The target was an EthD domain-containing protein from Alphaproteobacteria. The site addressed by the binder spanned a helical stretch, neighbouring strands and a connecting loop, offering a mix of nonpolar side chains and polar groups.

Target sequence: MAVLTVLYPAAEGAKFDQAYYDATHIPLVKEAFTPTGLTGVQVLKGVSGGGDAPAPYVVIVNLTFRDVEALQASLAGPRAPEVMGDVPRFTDITPILQISLAS

The starting design, a 90-residue minibinder: SRKLSLREMIEDLRRFIGGYRKEFPFIRRLFERFVRAVRRAGRLTQEISDDFIRALEEERRKLRSPKRRRLFQLFIQVMRVLLALARLQQ

Structure prediction before any mutation:
Amino acid sequence: MAVLTVLYPAAEGAKFDQAYYDATHIPLVKEAFTPTGLTGVQVLKGVSGGGDAPAPYVVIVNLTFRDVEALQASLAGPRAPEVMGDVPRFTDITPILQISLAS
Amino acid sequence: SRKLSLREMIEDLRRFIGGYRKEFPFIRRLFERFVRAVRRAGRLTQEISDDFIRALEEERRKLRSPKRRRLFQLFIQVMRVLLALARLQQ
Repeated sequence: MAVLTVLYPAAEGAKFDQAYYDATHIPLVKEAFTPTGLTGVQVLKGVSGGGDAPAPYVVIVNLTFRDVEALQASLAGPRAPEVMGDVPRFTDITPILQISLAS
Repeated sequence: SRKLSLREMIEDLRRFIGGYRKEFPFIRRLFERFVRAVRRAGRLTQEISDDFIRALEEERRKLRSPKRRRLFQLFIQVMRVLLALARLQQ
């Protein structure tokens, strides 16, 4: 399994439209990448950084793919520009991307 | 995981680039320079990857629209992922 993690850092004044993300963006991601091997989506909403510290990330999403080849095929696939072009519709946060392998 | 040929790697990256040509036409010229460097070296090296990313970052700084800059910044971040994956698979 290969995982693409997308992290949206918290910042004062940053916009993140959770309703659009949940109702529109995530379904678009599933539609675009399931044919090329997306097998799971886990959306994590930031609650706390521990103690009275705020969560460092507004949202973390884990996109699970069958393997590295499926992840690459999805990101280089024909619908990837549509998915990425949708990001400004719900946030002005620049996300951080991480690739991980699950044992 | 299966090993990726140089041709397959270049074709995958070209497909990704193709989705952004209309909005960011300057990418094509930078990508062809990258392809020539990869072919000359016979593989994708960290140095070639870093040089390509650096050239893309230079173009990002020239974009005047905040929305276009953020979109292109996301494009660069995905390109970094694709280059890393290509290097893992070659």

The binder met this site mainly through its first and fourth helices. In each round, a script made substitutions in the working design, meaning the best one so far. All structures and outcomes here were computed, so they reflect predictions about the interface and not measured affinities.

## Round 1: binder positions 4 and 67

In the computational screen, p.Leu4Met with p.Lys67Arg was predicted to leave binding about unchanged. Methionine only grazed target Gln72, as leucine had. Arginine reached target Pro88, where lysine had made no lasting contact, but the added contact brought no evident benefit. Neither substitution was kept.

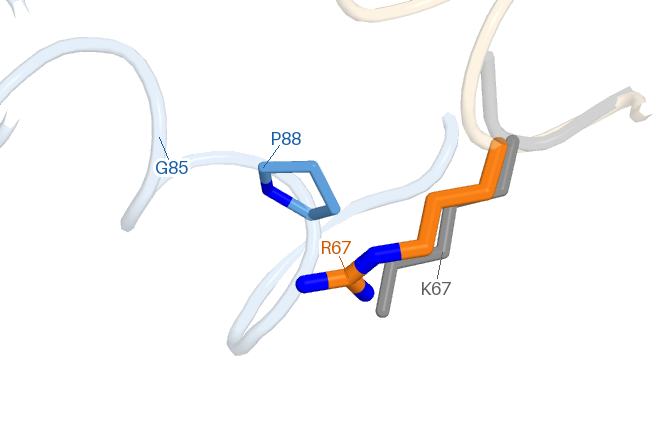
The p.Lys67Arg substitution near target Gly85 and Pro88, with the old side chain gray, the new one orange and target residues blue. Each close-up shows one of several predicted models, with close polar atoms joined by dashes; the discussion ignores those that don't recur across predictions.

## Round 2: binder positions 16 and 77

The binder was modified through p.Phe16Tyr and p.Gln77Leu, and its predicted affinity held steady. Tyrosine kept the contact with target Ala76 but lost Met84, as did binder Tyr20 and Leu74. Leucine at 77 lay against target Pro95 instead of Leu97, and binder Arg70 gained a hydrogen bond to the backbone of target Ile93. Gains and losses may have cancelled, and the working design stayed.

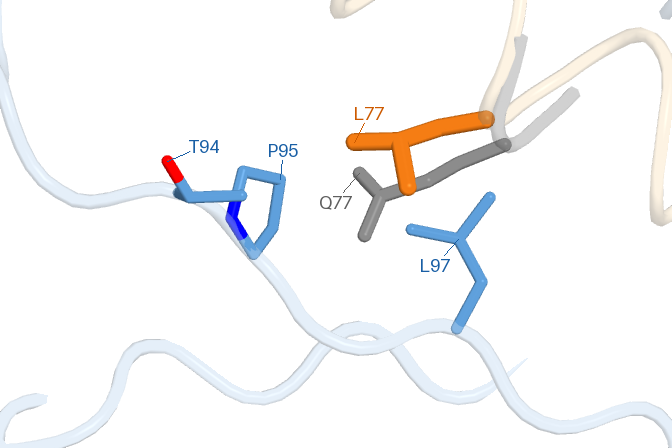
The p.Gln77Leu substitution beside target Thr94, Pro95 and Leu97.

## Round 3: binder positions 15 and 85

If p.Arg15Leu and p.Leu85Phe were made, the prediction ran, binding would be compromised. Position 15 only brushed target Ala76 either way. Phenylalanine at 85 retained leucine's contacts with target Leu71, Gln72 and Ile99 and added Val68, which binder Gln89 then lost. The larger ring may have crowded its neighbour. The pair was dropped.

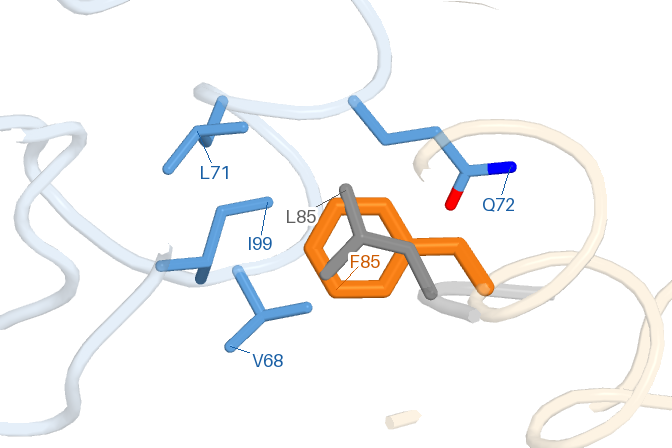
The p.Leu85Phe substitution among target Val68, Leu71, Gln72 and Ile99.

## Round 4: binder positions 81 and 82

Following p.Val81Phe and p.Leu82Ile, modelled affinity decreased relative to the working design. Position 81 traded target Leu75 for Gln98, and position 82 traded target Gln72 for Ala76. Binder Leu74, Leu85 and Gln89 also lost packing, suggesting that the new shapes unsettled much of the fourth helix despite being hydrophobic. Both were discarded.

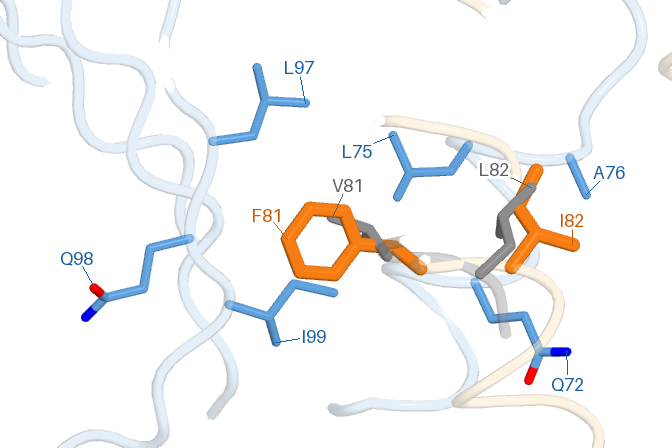
The p.Val81Phe and p.Leu82Ile substitutions with target Gln72, Leu75, Ala76, Leu97, Gln98 and Ile99.

## Round 5: binder positions 4 and 12

Benchmarked against the working design, the variant with p.Leu4Met and p.Asp12Arg ranked about equally for predicted binding. Arginine preserved aspartate's hydrogen bond to target Gln72 and added a salt bridge with target Glu69, but binder Arg2 lost its backbone hydrogen bond to that glutamate. Methionine again only skimmed target Gln72. One polar interaction seemed to have replaced another, and nothing was carried forward.

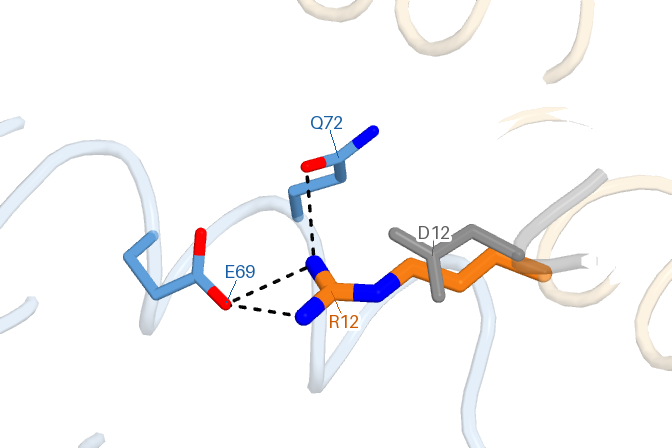
The p.Asp12Arg substitution facing target Glu69 and Gln72.

## Round 6: binder positions 15 and 71

For p.Arg15Trp with p.Leu71Met, the computed verdict was neutral for binding. Both original residues had made only glancing contact. Tryptophan now rested on target Pro78, and methionine on target Gly85 and Pro88. The contacts did not explain why this extra packing earned nothing. The working design was unchanged.

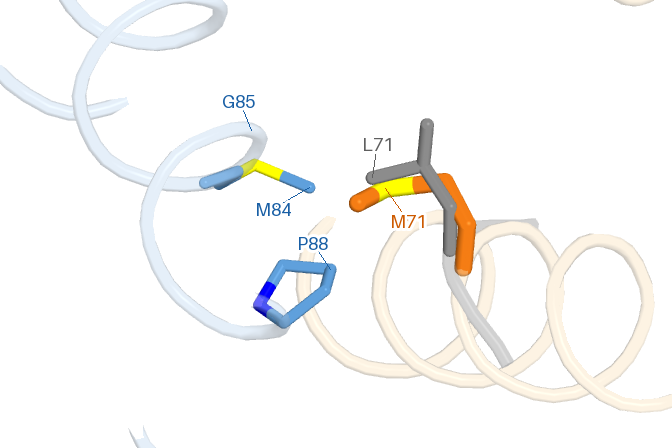
The p.Leu71Met substitution near target Met84, Gly85 and Pro88.

## Round 7: binder positions 12 and 20

In the screen, p.Asp12Ser with p.Tyr20Phe was predicted to strengthen binding. Serine kept the hydrogen bond to target Gln72, phenylalanine kept the packing against target Pro81 and Met84, and binder Leu82 gained target Ala76. Removing a negative charge near target Glu69 may have helped, as may removing a hydroxyl beside a nonpolar patch, but the effects could not be separated. Both substitutions entered the working design.

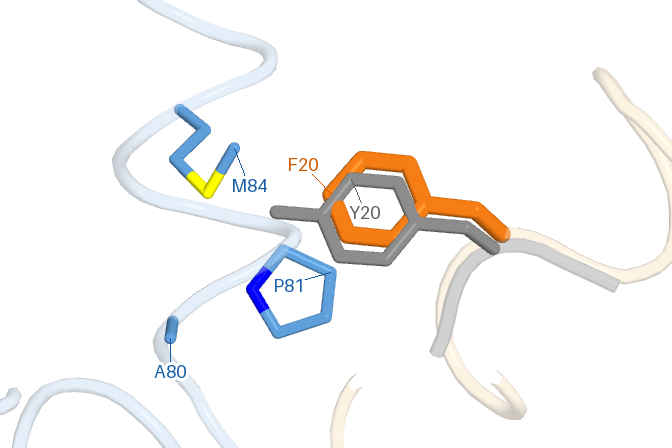
The p.Tyr20Phe substitution beside target Ala80, Pro81 and Met84.

## Round 8: binder positions 78 and 89

With p.Val78Lys and p.Gln89Leu introduced, predicted affinity fell sharply. Valine had sat against target Met84 and glutamine against target Val68, but the variant could not be placed reliably, so its contacts were unknown. A plausible cause was lysine's charge in a hydrophobic part of the interface, where shedding water is costly. The variant was rejected.

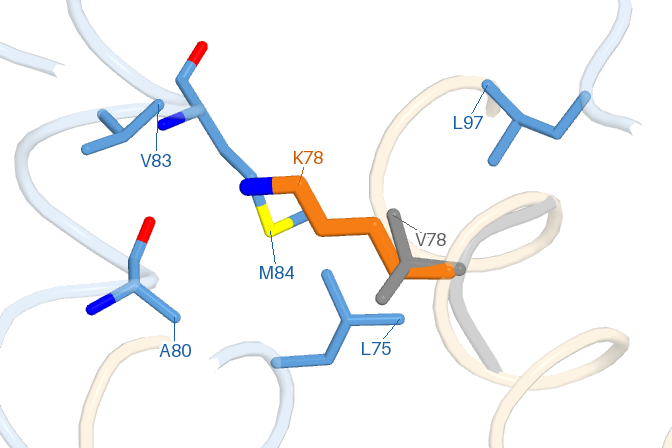
The p.Val78Lys substitution, laid onto the earlier design's pose, with target Leu75, Ala80, Val83, Met84 and Leu97.

## Round 9: binder positions 71 and 82

Making p.Leu71Ile and p.Leu82Pro was expected to compromise binding severely. Isoleucine reached target Pro88, but proline gave up leucine's packing against target Leu75 and Ala76 and hardly met the surface. Proline also lacks the backbone hydrogen that helices use for hydrogen bonding, which made it the likelier culprit within the fourth helix. Neither change was retained.

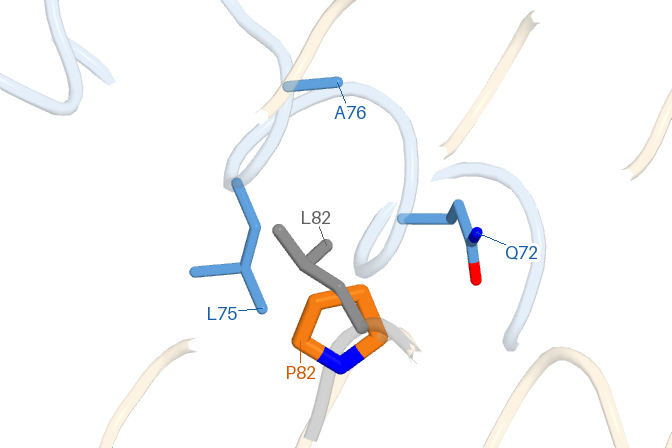
The p.Leu82Pro substitution opposite target Gln72, Leu75 and Ala76.

## Round 10: binder positions 78 and 89

Modelled affinity following p.Val78Phe and p.Gln89Met was maintained. Phenylalanine kept target Met84 and added Leu97, while methionine extended from target Val68 to Glu69 and Gln72. However, binder Phe16 lost target Met84 and binder Gln77 lost target Leu97, so packing was partly just redistributed. Position 78 apparently had room for a larger nonpolar group, but the pair was not adopted.

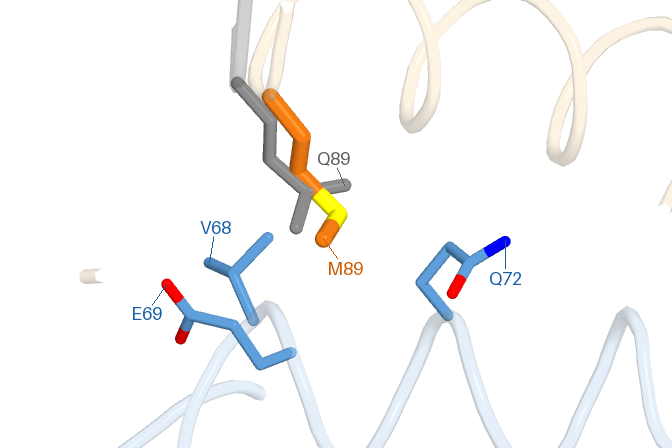
The p.Gln89Met substitution alongside target Val68, Glu69 and Gln72.

## Round 11: binder positions 1 and 74

Against the working design, p.Ser1Phe with p.Leu74Val ranked about level for predicted binding. Serine had only brushed target Glu69, whereas phenylalanine settled on Val68. The shorter valine held target Met84 and Val87 but no longer reached Pro95. Elsewhere, the hydrogen bond to target Gln72 passed from binder Ser12 to Gln89. These trades appeared to balance, and the working design stood.

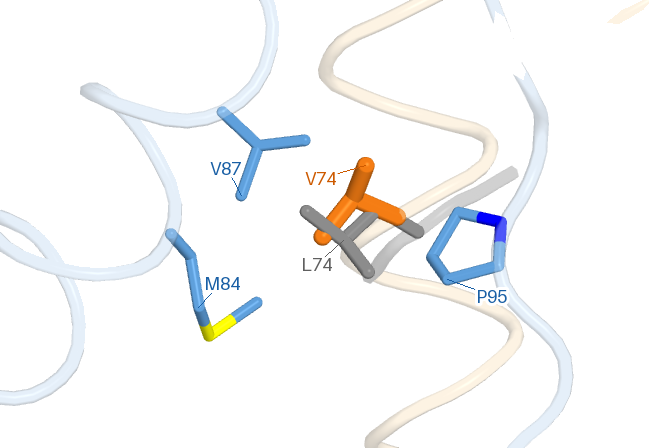
The p.Leu74Val substitution with target Met84, Val87 and Pro95.

## Round 12: binder positions 19 and 20

The changes were p.Gly19Val and p.Phe20Val, and the predicted verdict was destabilizing for binding. Valine at 19 made fuller contact with target Pro81 than glycine had. Valine at 20, though, lost the ring's hold on target Pro81 and Met84, probably because it was too short to span the gap. Both were set aside.

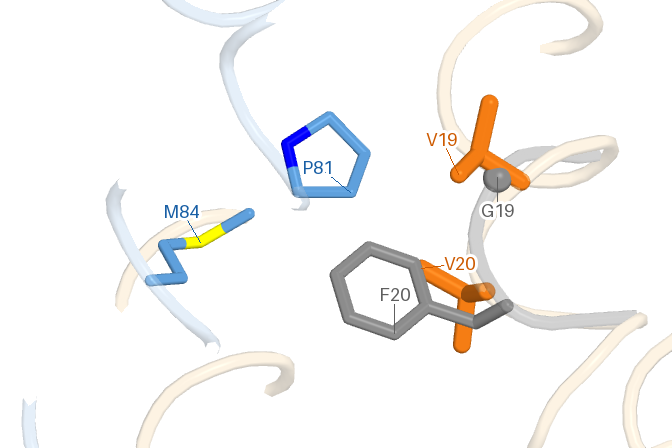
The p.Phe20Val and p.Gly19Val substitutions near target Pro81 and Met84.

## Round 13: binder positions 4 and 71

The screen predicted that p.Leu4Tyr with p.Leu71Thr would weaken binding. Tyrosine packed against target Gln72 and hydrogen-bonded to it, where leucine had lacked a stable contact, but binder Arg2 lost its backbone bond to target Glu69. Threonine merely grazed target Pro88. A shifted opening loop or threonine's weaker preference for helices might have been responsible. The pair was dropped.

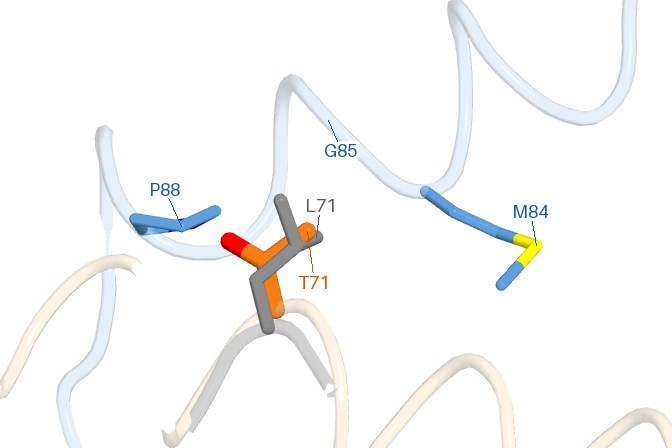
The p.Leu71Thr substitution near target Met84, Gly85 and Pro88.

## Round 14: binder positions 16 and 78

The binder was altered through p.Phe16Val and p.Val78Ser, and its computed affinity fell steeply. Valine at 16 retained target Ala76 but lost Met84. Serine at 78 still met target Met84, now offering it a small polar group. Together they probably stripped too much hydrophobic bulk from the middle of the interface, and neither was kept.

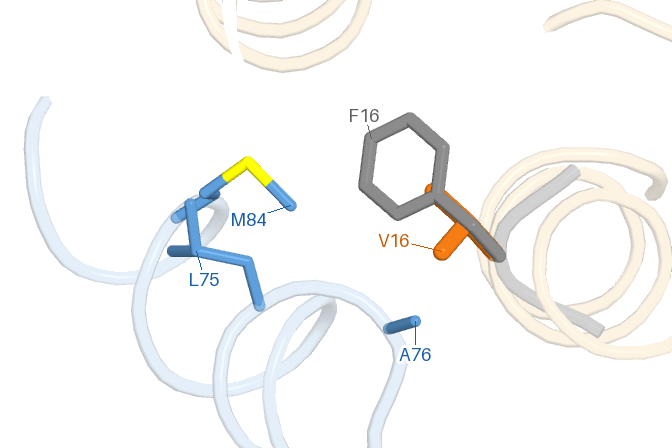
The p.Phe16Val substitution with target Leu75, Ala76 and Met84.

## Round 15: binder positions 16 and 84

Were p.Phe16Asp and p.Ala84Arg made, the modelling indicated, binding would be badly compromised. Aspartate kept only target Ala76, and arginine lost alanine's faint contact with target Ile99. Binder Leu74 and Val81 also shed packing. Tyrosine at 16 had lost target Met84 without evident harm, so replacing a ring with a charge seemed a better explanation than that lost contact alone. The variant was discarded.

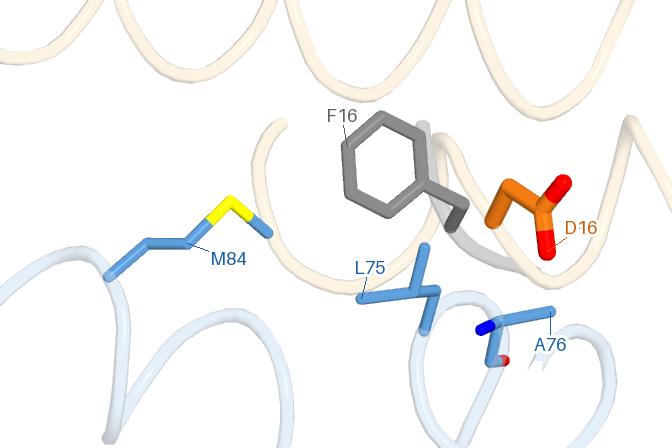
The p.Phe16Asp substitution with target Leu75, Ala76 and Met84.

## Round 16: binder positions 4 and 77

Following p.Leu4Met and p.Gln77Asn, predicted affinity increased over the working design. Asparagine, one carbon shorter than glutamine, stayed against target Leu97 and added a hydrogen bond to the backbone of target Pro95. Methionine now lay on target Gln72, binder Ser1 bonded to target Glu69, and binder Val78 reached target Leu97. Earlier pairs containing p.Leu4Met had been neutral, which pointed toward asparagine without isolating it. Both substitutions were carried forward.

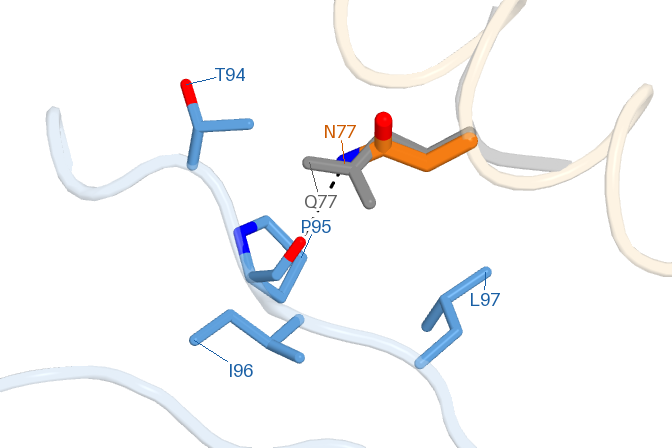
The p.Gln77Asn substitution beside target Thr94, Pro95, Ile96 and Leu97.

## Round 17: binder positions 82 and 85

Benchmarked against the updated working design, p.Leu82Trp with p.Leu85Asn ranked lower for predicted binding. Both new residues hydrogen-bonded to target Gln72, but binder Ser12 lost its own bond there. Position 85 let go of target Leu71, and binder Asn77 and Val81 lost target Leu97 and Leu75, respectively. The added polar bonds apparently did not repay the lost hydrophobic packing, so both leucines stayed.

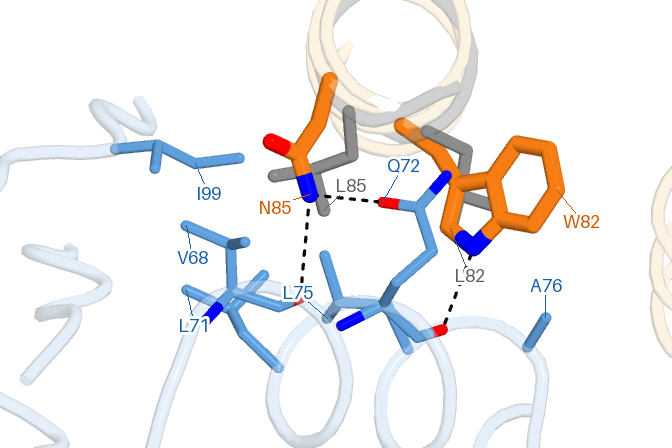
The p.Leu85Asn and p.Leu82Trp substitutions among target Val68, Leu71, Gln72, Leu75, Ala76 and Ile99.

## Round 18: binder positions 71 and 89

For p.Leu71Met with p.Gln89Leu, the computed verdict was stabilizing for binding. Methionine rested on target Pro88, where leucine had only skimmed Met84. Leucine at 89 covered target Glu69 and Gln72 as well as Val68. Extending nonpolar packing at both ends of the contact strip may have helped, although similar contacts in rounds 6 and 10 had brought no net gain. The result also made lysine the likelier offender in round 8. Both substitutions were kept.

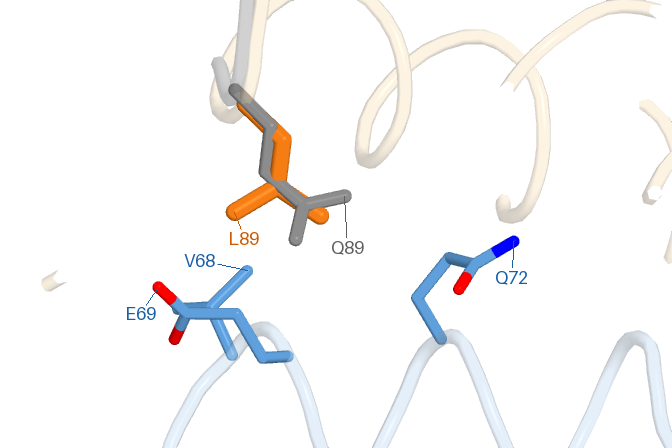
The p.Gln89Leu substitution alongside target Val68, Glu69 and Gln72.

## The resulting design

The best design overall came from round 18 and carried p.Leu4Met, p.Asp12Ser, p.Tyr20Phe, p.Leu71Met, p.Gln77Asn and p.Gln89Leu. It ranked far above the start for predicted binding, and its interface was modelled with confidence.

Final sequence: SRKMSLREMIESLRRFIGGFRKEFPFIRRLFERFVRAVRRAGRLTQEISDDFIRALEEERRKLRSPKRRRMFQLFINVMRVLLALARLLQ

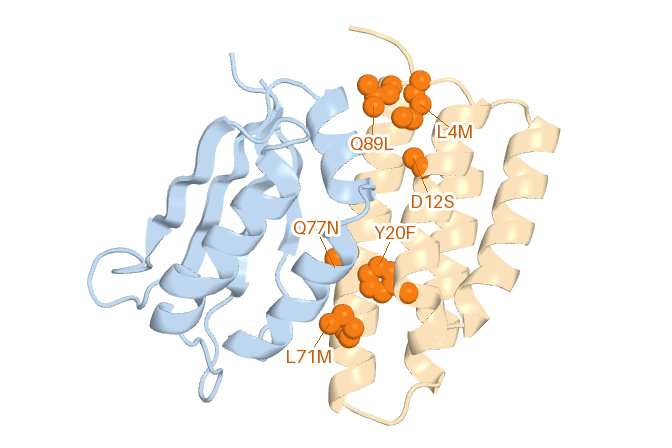
The whole final complex, with the target pale blue, the binder pale orange and side chains that differ from the start shown as orange spheres.

## What this target wanted from a binder

The predictions favored a hydrophobic centre. Aromatic rings at binder positions 16 and 20 covered target Ala76, Ala80, Pro81 and Met84. Beside them, binder Leu74, Val78, Val81, Leu82 and Leu85 formed a nonpolar stripe across target Leu71, Leu75, Met84, Val87, Leu97 and Ile99. Tyrosine at 16, valine at 74 and phenylalanine at 78 were tolerated, whereas every pair that altered binder position 81, 82 or 85 fared worse.

Around that centre, the predictions favored short polar side chains, with binder Ser12 bonding to target Gln72 and binder Asn77 to the backbone of target Pro95. At the edges they favored methionine at binder positions 4 and 71 and leucine at 89. These substitutions arrived in pairs, so their individual contributions remained uncertain.

The changes to avoid, by the same predictions, were charged or small polar residues at binder positions 16 and 78, loss of the rings at 16 and 20, proline within the fourth helix, and bulky aromatics at 81, 82 or 85. Extra hydrogen bonds were unlikely to help when they came at the cost of existing packing.